Student: What is the starting design, and how does it sit on its target?

The target, a DinB-like domain-containing protein from the Bacteroidota/Chlorobiota group: MDQFGYLVDEITALRTVVDGLPDEILGGRPEPDALTMKELYGAIATLDAEVRRTRVDRIVDEEEPDLAPVDVDAEVYDAGWNDRAIDDILQEVKGARRALTERLETLPLDAWHRAATLEDETLTLFGLVHRMTKNDFQRLRDLGYRLHGAHLSEDDEPLPT

The starting minibinder, 63 residues: MTPKEIAEDIKKIYKEFSEELKSLPFEQQAKGYILMYKAALAGLDPGEDPEEAKELYKKYFKR

Predicted structure:
Amino acid sequence: MDQFGYLVDEITALRTVVDGLPDEILGGRPEPDALTMKELYGAIATLDAEVRRTRVDRIVDEEEPDLAPVDVDAEVYDAGWNDRAIDDILQEVKGARRALTERLETLPLDAWHRAATLEDETLTLFGLVHRMTKNDFQRLRDLGYRLHGAHLSEDDEPLPT
Amino acid sequence: MTPKEIAEDIKKIYKEFSEELKSLPFEQQAKGYILMYKAALAGLDPGEDPEEAKELYKKYFKR
């Protein structure tokens, strides 16, 4: 079986768990310092629309820009995401991700060799996209763990706090 | 499969696919990461068609 096709199927299966969760679970904070599930999705949308898009555009348009580090989790924490319906949040995630991937698809091959500095490290656009993808799949994994915990709470008694 | 098992499987497949990309020409590596980015959208939006990413994979990597 094609490894990529299997990856898509697994990610799709993960998404269906969210459809079954009540709003109070999606907006629930499991620990005082942890993001809610709505904030986890908000972080992904913010990364794509603001952080990652800006970095891509600057690498393409500037000579060796010095990219600012960003703590997106701090930006989304208690920033209003929990007051929004999950479907509205997911539409924002979709729009930001589609815009970013369309931008990347249009870039000429030589753009991928352009360099920038992030946190005292030199990287190319290719290196940046590789790190963004790695971070993205780490966030999907963390989401899956959070959904697993929420799923158990729906079927069993709530987890101890 | 539980959401935790799915998440671990996603991580494993991502690593395996990323390793496969390293042996390919640079252009295909870049396209591979764009594809993984698009695949993640299938898990982020219930209205997203997962077959779209699979068809783009065929276009990029199968002749």

Tutor: The binder has three helices. The first lies between the target's N-terminal helix and its helix bearing Phe137, Arg141 and Tyr145. The second runs from target Trp112 and Phe126 past Thr133 toward Val93, and the third touches the target around Phe4. Every structure and outcome here is a model's prediction, with nothing measured in a lab. Each trial edits the parent sequence, the best binder so far.

Student: Does Y37L raise, lower or preserve binding?

Tutor: It raises predicted binding and is carried forward. Tyr37, in the binder's second helix, reaches in to hydrogen-bond with target Asp48 and Arg52. Leucine gives up those bonds but still lies against target Arg97, Thr101, Met132 and Thr133. Meanwhile, binder Tyr14 gains a hydrogen bond to target Thr133, and binder Ala40 meets target Asp136. The smaller side chain may let its neighbours settle.

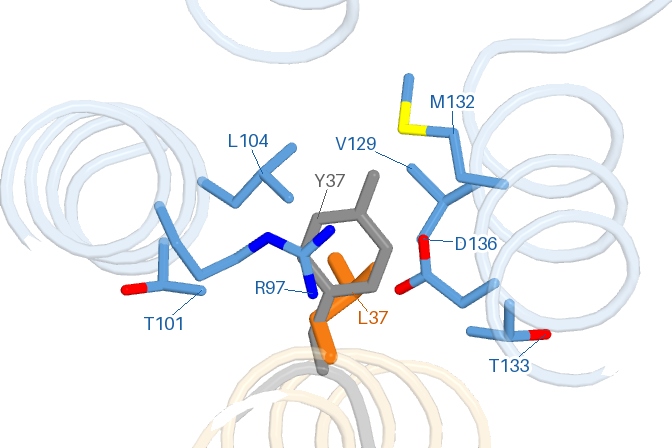
Y37L near target Arg97, Thr101, Met132 and Thr133, with the old side chain gray, the new one orange and target residues blue. Only one of the repeated predictions is pictured each time, with dashes for its possible hydrogen bonds; some don't hold up in repeat predictions, and the text doesn't count them.

Student: Is binding diminished with E8Q/K38P?

Tutor: Yes, predicted binding is greatly diminished, so the parent sequence stays. Binder Glu8 forms a salt bridge with target Arg141 and a hydrogen bond with Tyr145, while binder Lys38 pairs with target Glu105. The replacements only graze the target. Proline may also distort the second helix, but the two effects cannot be separated.

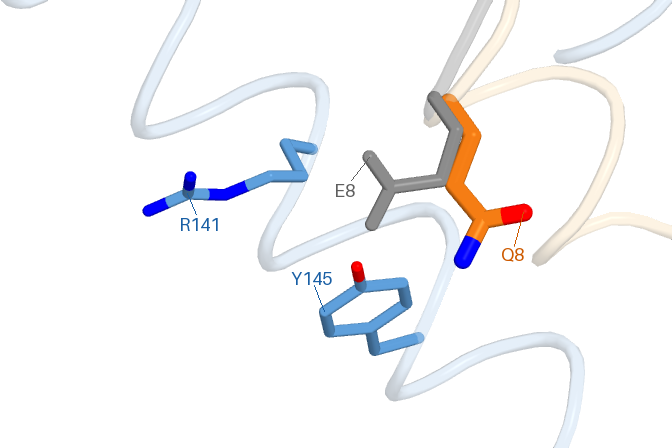
E8Q beside target Arg141 and Tyr145.

Student: Is Y14F/A40V/D45S/P46A likely to be harmful?

Tutor: No, it is likely neutral, and the parent sequence stands. Binder Phe14 keeps the ring's contacts with target Thr133, Lys134 and Phe137, without tyrosine's hydrogen bonds. In the binder's loop, Ser45 loses a salt bridge to target Lys94. New contacts may compensate: binder Val40 reaches target Leu140, and binder Ala46 meets target Leu90 and Gln91.

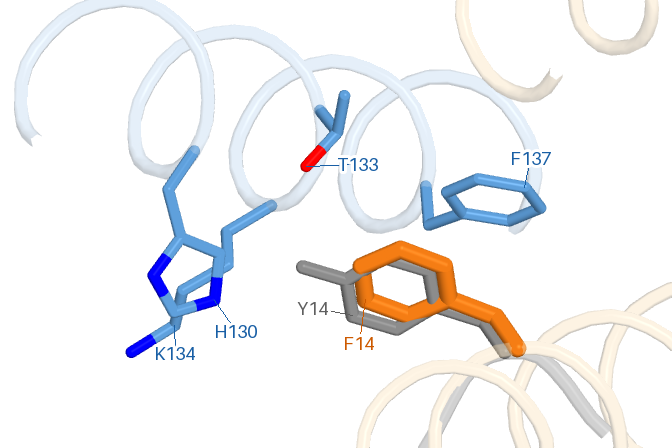
Y14F beside target Thr133, Lys134 and Phe137.

Student: Is F17M/F26M/L44A/K54D a neutral change?

Tutor: No, it is predicted to be detrimental and is dropped. Binder Phe26 covers a patch formed by target Leu109, Trp112, His113 and Phe126, of which methionine touches only Phe126. In the binder's third helix, Asp54 trades a salt bridge with target Asp9 for a like charge near target Asp2. Either could hurt, while binder positions 17 and 44 keep their partners.

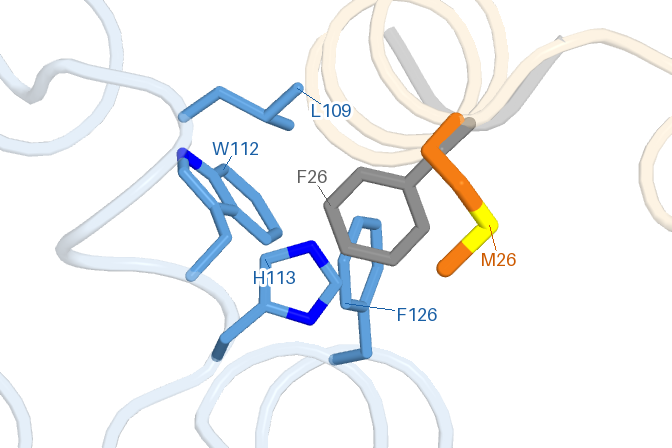
F26M with target Leu109, Trp112, His113 and Phe126.

Student: Does K4Q give the target a stronger partner than the parent sequence?

Tutor: No, a weaker one in the prediction, so lysine stays. Both side chains, early in the binder's first helix, rest on target Tyr145 and His148, and the contacts do not explain the decline. Perhaps positive charge suits this acidic target.

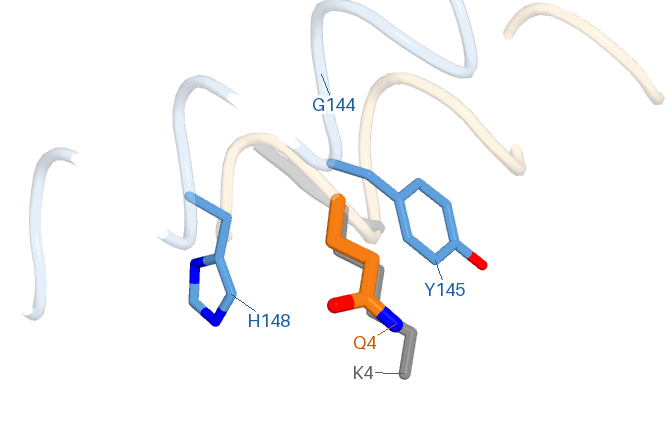
K4Q beside target Gly144, Tyr145 and His148.

Student: Does E8A/F26R/A53S/K62T damage binding?

Tutor: It does; predicted binding suffers, and the edits are discarded. Binder Ala8 and Thr62 lose salt bridges to target Arg141 and Asp2, respectively, while binder Ser53 still touches target Phe4. Binder Arg26 loses target Leu109 and Trp112, a greasy surface that plausibly prefers a ring to a charge. No one edit can be singled out.

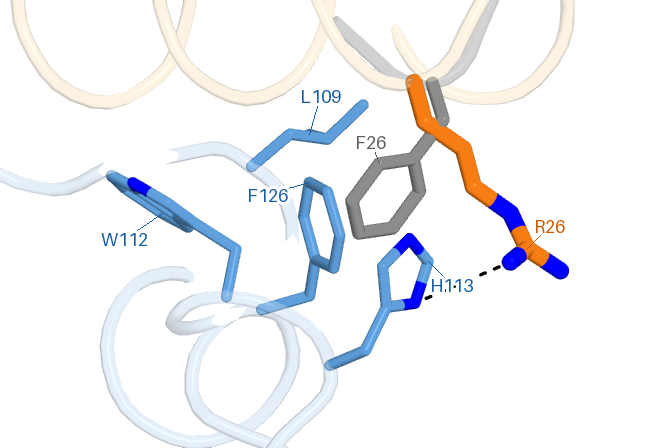
F26R with target Leu109, Trp112, His113 and Phe126.

Student: Does A7G/I13L raise, lower or preserve binding?

Tutor: It raises modelled binding, and both first-helix edits join the parent sequence. Binder Leu13 keeps target Tyr6 and Leu7 but leaves Gln3. Binder Gly7 makes less contact than alanine did with target Arg141 and Gly144, yet binder Lys4 gains a backbone-to-backbone hydrogen bond with that Gly144, and binder Ile10 reaches target Leu140. Losing a methyl may let the helices draw closer, though neither edit appears alone.

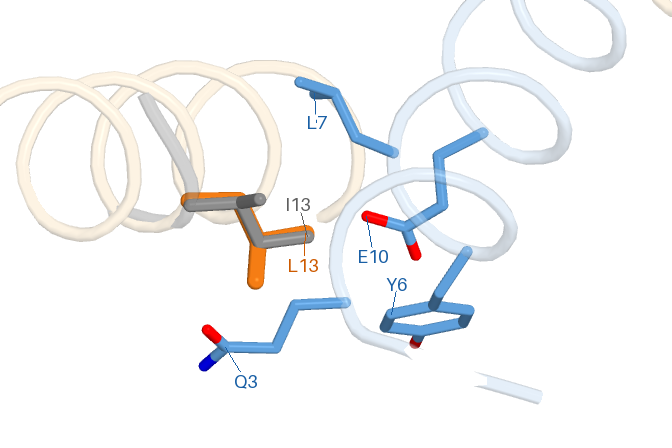
I13L beside target Gln3, Tyr6, Leu7 and Glu10.

Student: Is binding diminished with L13I/A30P/L37Y/G43A?

Tutor: Yes, sharply in the prediction, so none is kept. Binder Ile13 regains target Gln3, Ala43 meets target Ile11, and Tyr37 now hydrogen-bonds to target Val129 and Thr133. However, binder Tyr14 loses its bond to that threonine's side chain, and binder Lys4 its backbone bond. Pro30 adds contact with target Phe126 but may strain the binder's second helix. Extra contacts need not mean a better fit.

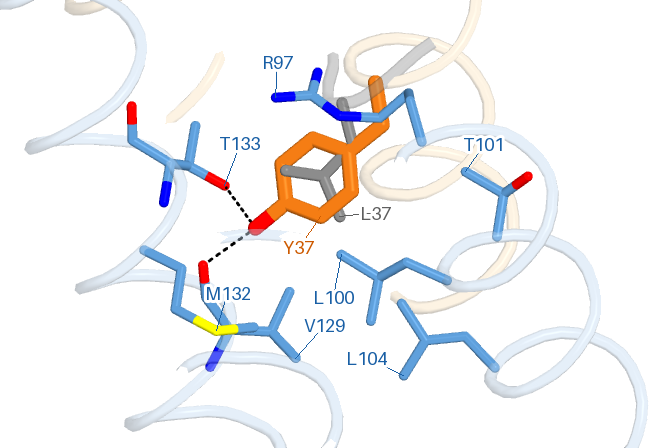
L37Y among target Arg97, Thr101, Val129 and Thr133.

Student: Is M36L/A53L likely to be harmful?

Tutor: No, it is likely beneficial, and both edits are carried forward. Binder Leu36 keeps target Thr133 and Phe137 while giving up methionine's reach to Phe4 and Leu7. Binder position 53 moves from target Phe4 to Val8, and binder Ile10 gains target Leu14. Leucines may fit these largely nonpolar surfaces more snugly, but the credit belongs to the pair.

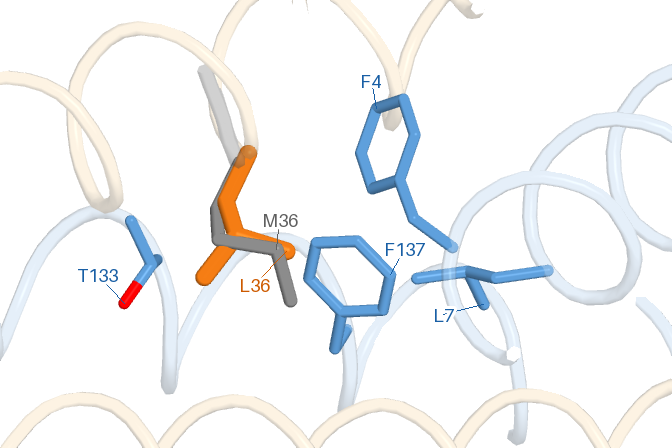
M36L near target Phe4, Leu7, Thr133 and Phe137.

Student: Is A30I/G43A a neutral change?

Tutor: Yes, neutral as predicted, so the parent sequence remains. Binder Ile30 adds target Phe126 to alanine's contact with Trp112. Binder Ala43 reaches target Ile11 and Leu140, where glycine had no lasting partner. Both second-helix sites appear to have room, though filling it brings no clear gain.

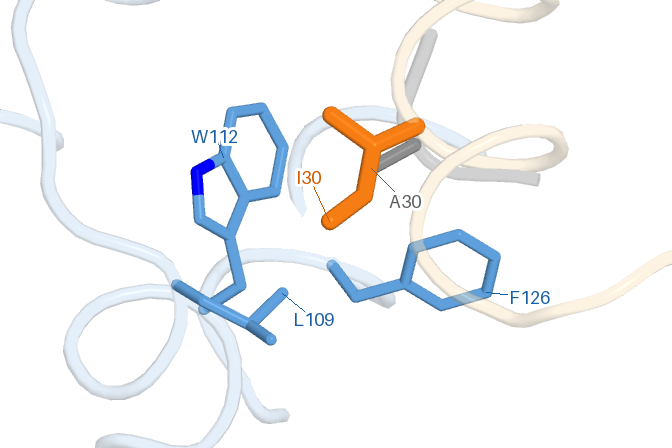
A30I near target Leu109, Trp112 and Phe126.

Student: Does Y14V/E16Y give the target a stronger partner?

Tutor: No, a weaker one is predicted, and it is set aside. Binder Val14 touches target Leu7 and Phe137 but loses Thr133 and Lys134, hydrogen bonds included. Binder Tyr16 rests on target Gln3, without glutamate's hydrogen bond. Since Phe14 was tolerated in an earlier combination, the missing ring is a reasonable suspect.

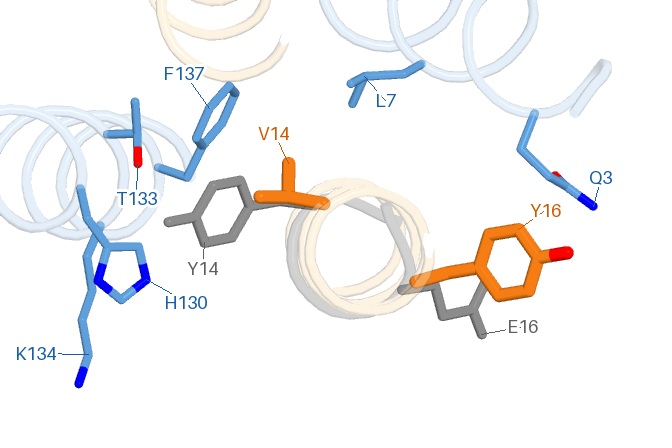
Y14V/E16Y with target Gln3, Leu7, Thr133, Lys134 and Phe137.

Student: Does L13M/Y14I damage binding?

Tutor: It does; predicted binding suffers badly, and the parent sequence is retained. Binder Met13 keeps target Tyr6 and Leu7 and adds Glu10. Binder Ile14, like valine, loses target Thr133 and Lys134, and binder Lys4 loses its backbone bond. This again suggests a preference for a ring at 14, although methionine may contribute.

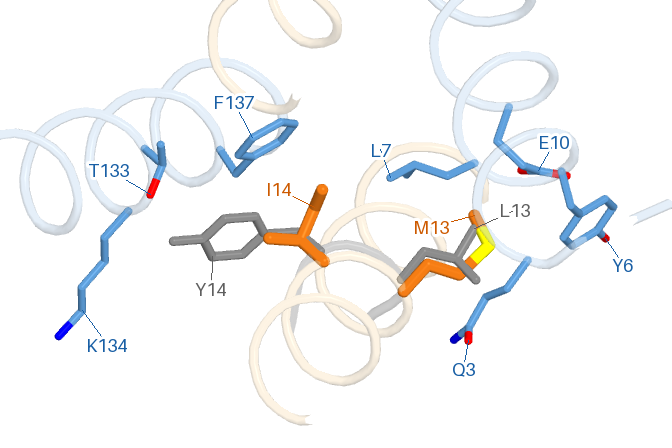
L13M/Y14I with target Tyr6, Leu7, Thr133, Lys134 and Phe137.

Student: Does G43A/L44I raise, lower or preserve binding?

Tutor: It preserves predicted binding and is not adopted. At the end of the binder's second helix, Ala43 again touches target Ile11 and Leu140, while position 44 exchanges target Leu90 for target Tyr41, Ile44 and Val93. This nonpolar corner seems to accept either arrangement.

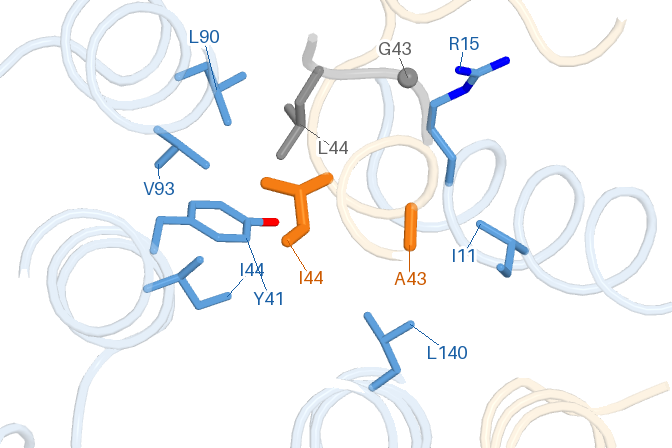
G43A/L44I near target Ile11, Tyr41, Val93 and Leu140, with the old binder laid onto the new pose.

Student: Is binding diminished with E8R/L13R?

Tutor: No, predicted binding is about level, and the parent sequence stays. Binder Arg8 loses the salt bridge to target Arg141 but still hydrogen-bonds to Tyr145. Binder Arg13 lays its long chain on target Tyr6 and Leu7, hydrogen-bonds to Gln3 and forms a salt bridge with Glu10. One charge pair may offset the loss of the other.

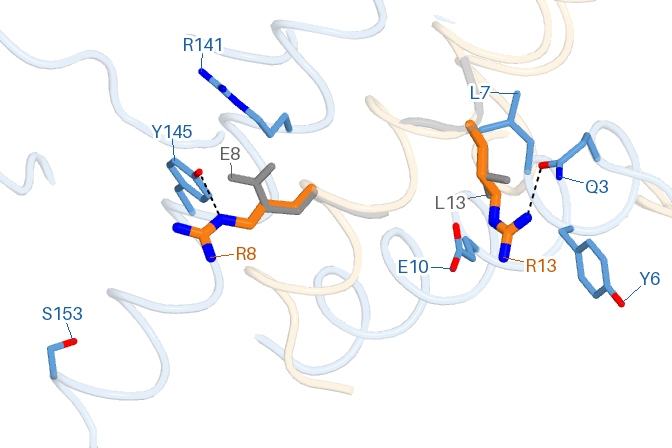
E8R/L13R with target Gln3, Tyr6, Glu10, Arg141 and Tyr145.

Student: Is E8K/L13N/L36E/K38V likely to be harmful?

Tutor: Yes, likely very harmful, so it is dropped. The binder shifts, and none of the edited residues keeps a lasting contact. Binder Asn13 and Glu36 put polar groups where leucines covered target Leu7 and Phe137. Binder Lys8 and Val38 lose the salt bridges to target Arg141 and Glu105. With the whole pose moving, the blame cannot be divided.

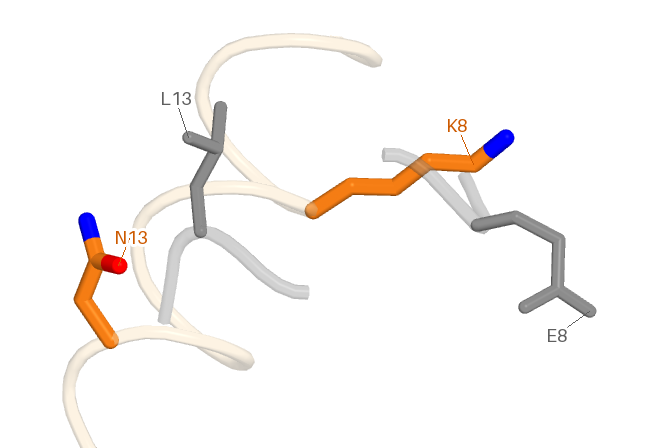
L13N/E8K with the old binder laid onto the new pose and no target residue close enough to be drawn.

Student: Is L37F a neutral change?

Tutor: No, it is predicted to be detrimental, so leucine stays. The ring reaches further, to target Arg52, Leu100, Leu104 and Asp136, but leaves Thr133. Binder Tyr14 loses its hydrogen bond to that threonine, and binder Ala40 loses target Asp136. Tyrosine at 37 also fares worse than leucine, which suggests that ring bulk here disturbs the neighbours.

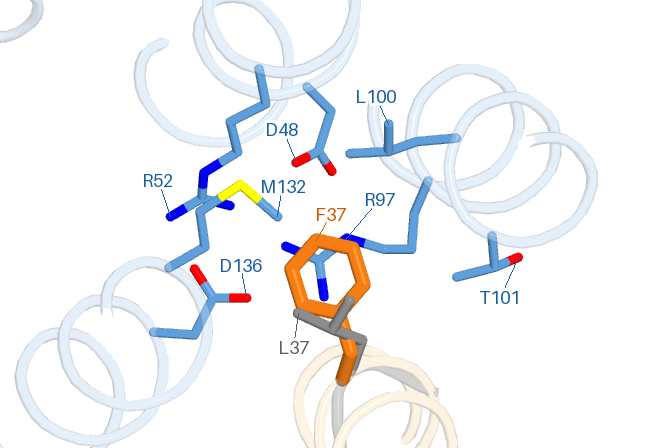
L37F among target Arg52, Arg97, Leu100, Met132 and Asp136.

Student: Does K11L/A30I/G43A/L44I give the target a stronger partner?

Tutor: Yes, a stronger one by prediction, and all four edits are kept. Binder Leu11 gives up lysine's hydrogen bond to target Gln138 but lies against Phe137, Gln138 and Arg141, removing a positive charge beside that arginine. The other edits restore nonpolar contacts seen earlier, including target Phe126, Leu140 and Val93. Binder Glu8 loses its salt bridge. Those other edits were neutral in pairs, which points toward K11L, but only the combination shows the gain.

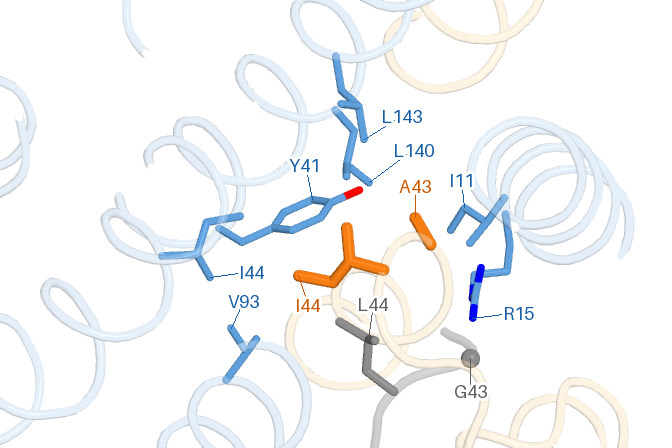
G43A/L44I near target Tyr41, Val93, Leu140 and Leu143, with the old binder laid onto the new pose.

Student: Which design is best overall?

Tutor: That last one, carrying A7G/K11L/I13L/A30I/M36L/Y37L/G43A/L44I/A53L. Its interface is modelled with confidence, and it is predicted to bind far better than the start.

Its sequence: MTPKEIGEDILKLYKEFSEELKSLPFEQQIKGYILLLKAALAAIDPGEDPEELKELYKKYFKR

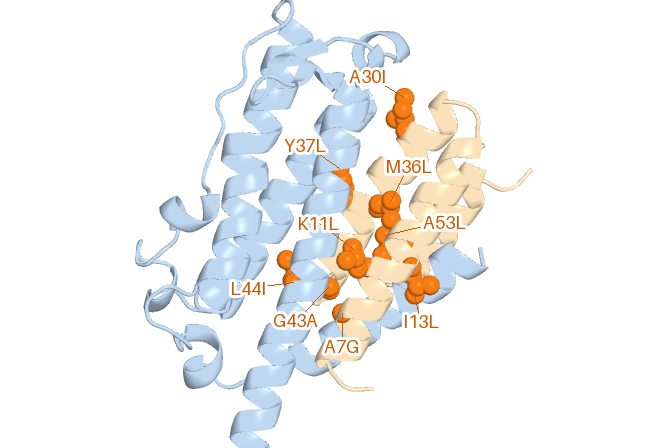
The whole final complex, with the target pale blue, the binder pale orange and side chains that differ from the start as orange spheres.

Student: What does this target want from a binder?

Tutor: The predictions favor a largely nonpolar face, with binder Ile10, Leu11, Tyr14 and Leu36 gathered around target Phe137. They favor aromatic rings at binder 14, against target Thr133 and Lys134, and at binder 26, on the target's Trp112 patch. Binder 13 suits a side chain that covers target Tyr6 and Leu7, and glycine at binder 7 accompanies a close backbone approach. Modest nonpolar residues fit binder 30, 43, 44 and 53. At the edges, they favor keeping binder Lys4, along with Lys38 and Lys54 opposite target Glu105 and Asp9.

Single edits give the clearest advice: prefer leucine to a ring at binder 37, and lysine to glutamine at binder 4. Combined edits suggest, less firmly, avoiding proline in the second helix, valine or isoleucine at binder 14, short polar or acidic residues at binder 13 and 36, and an acid at binder 54.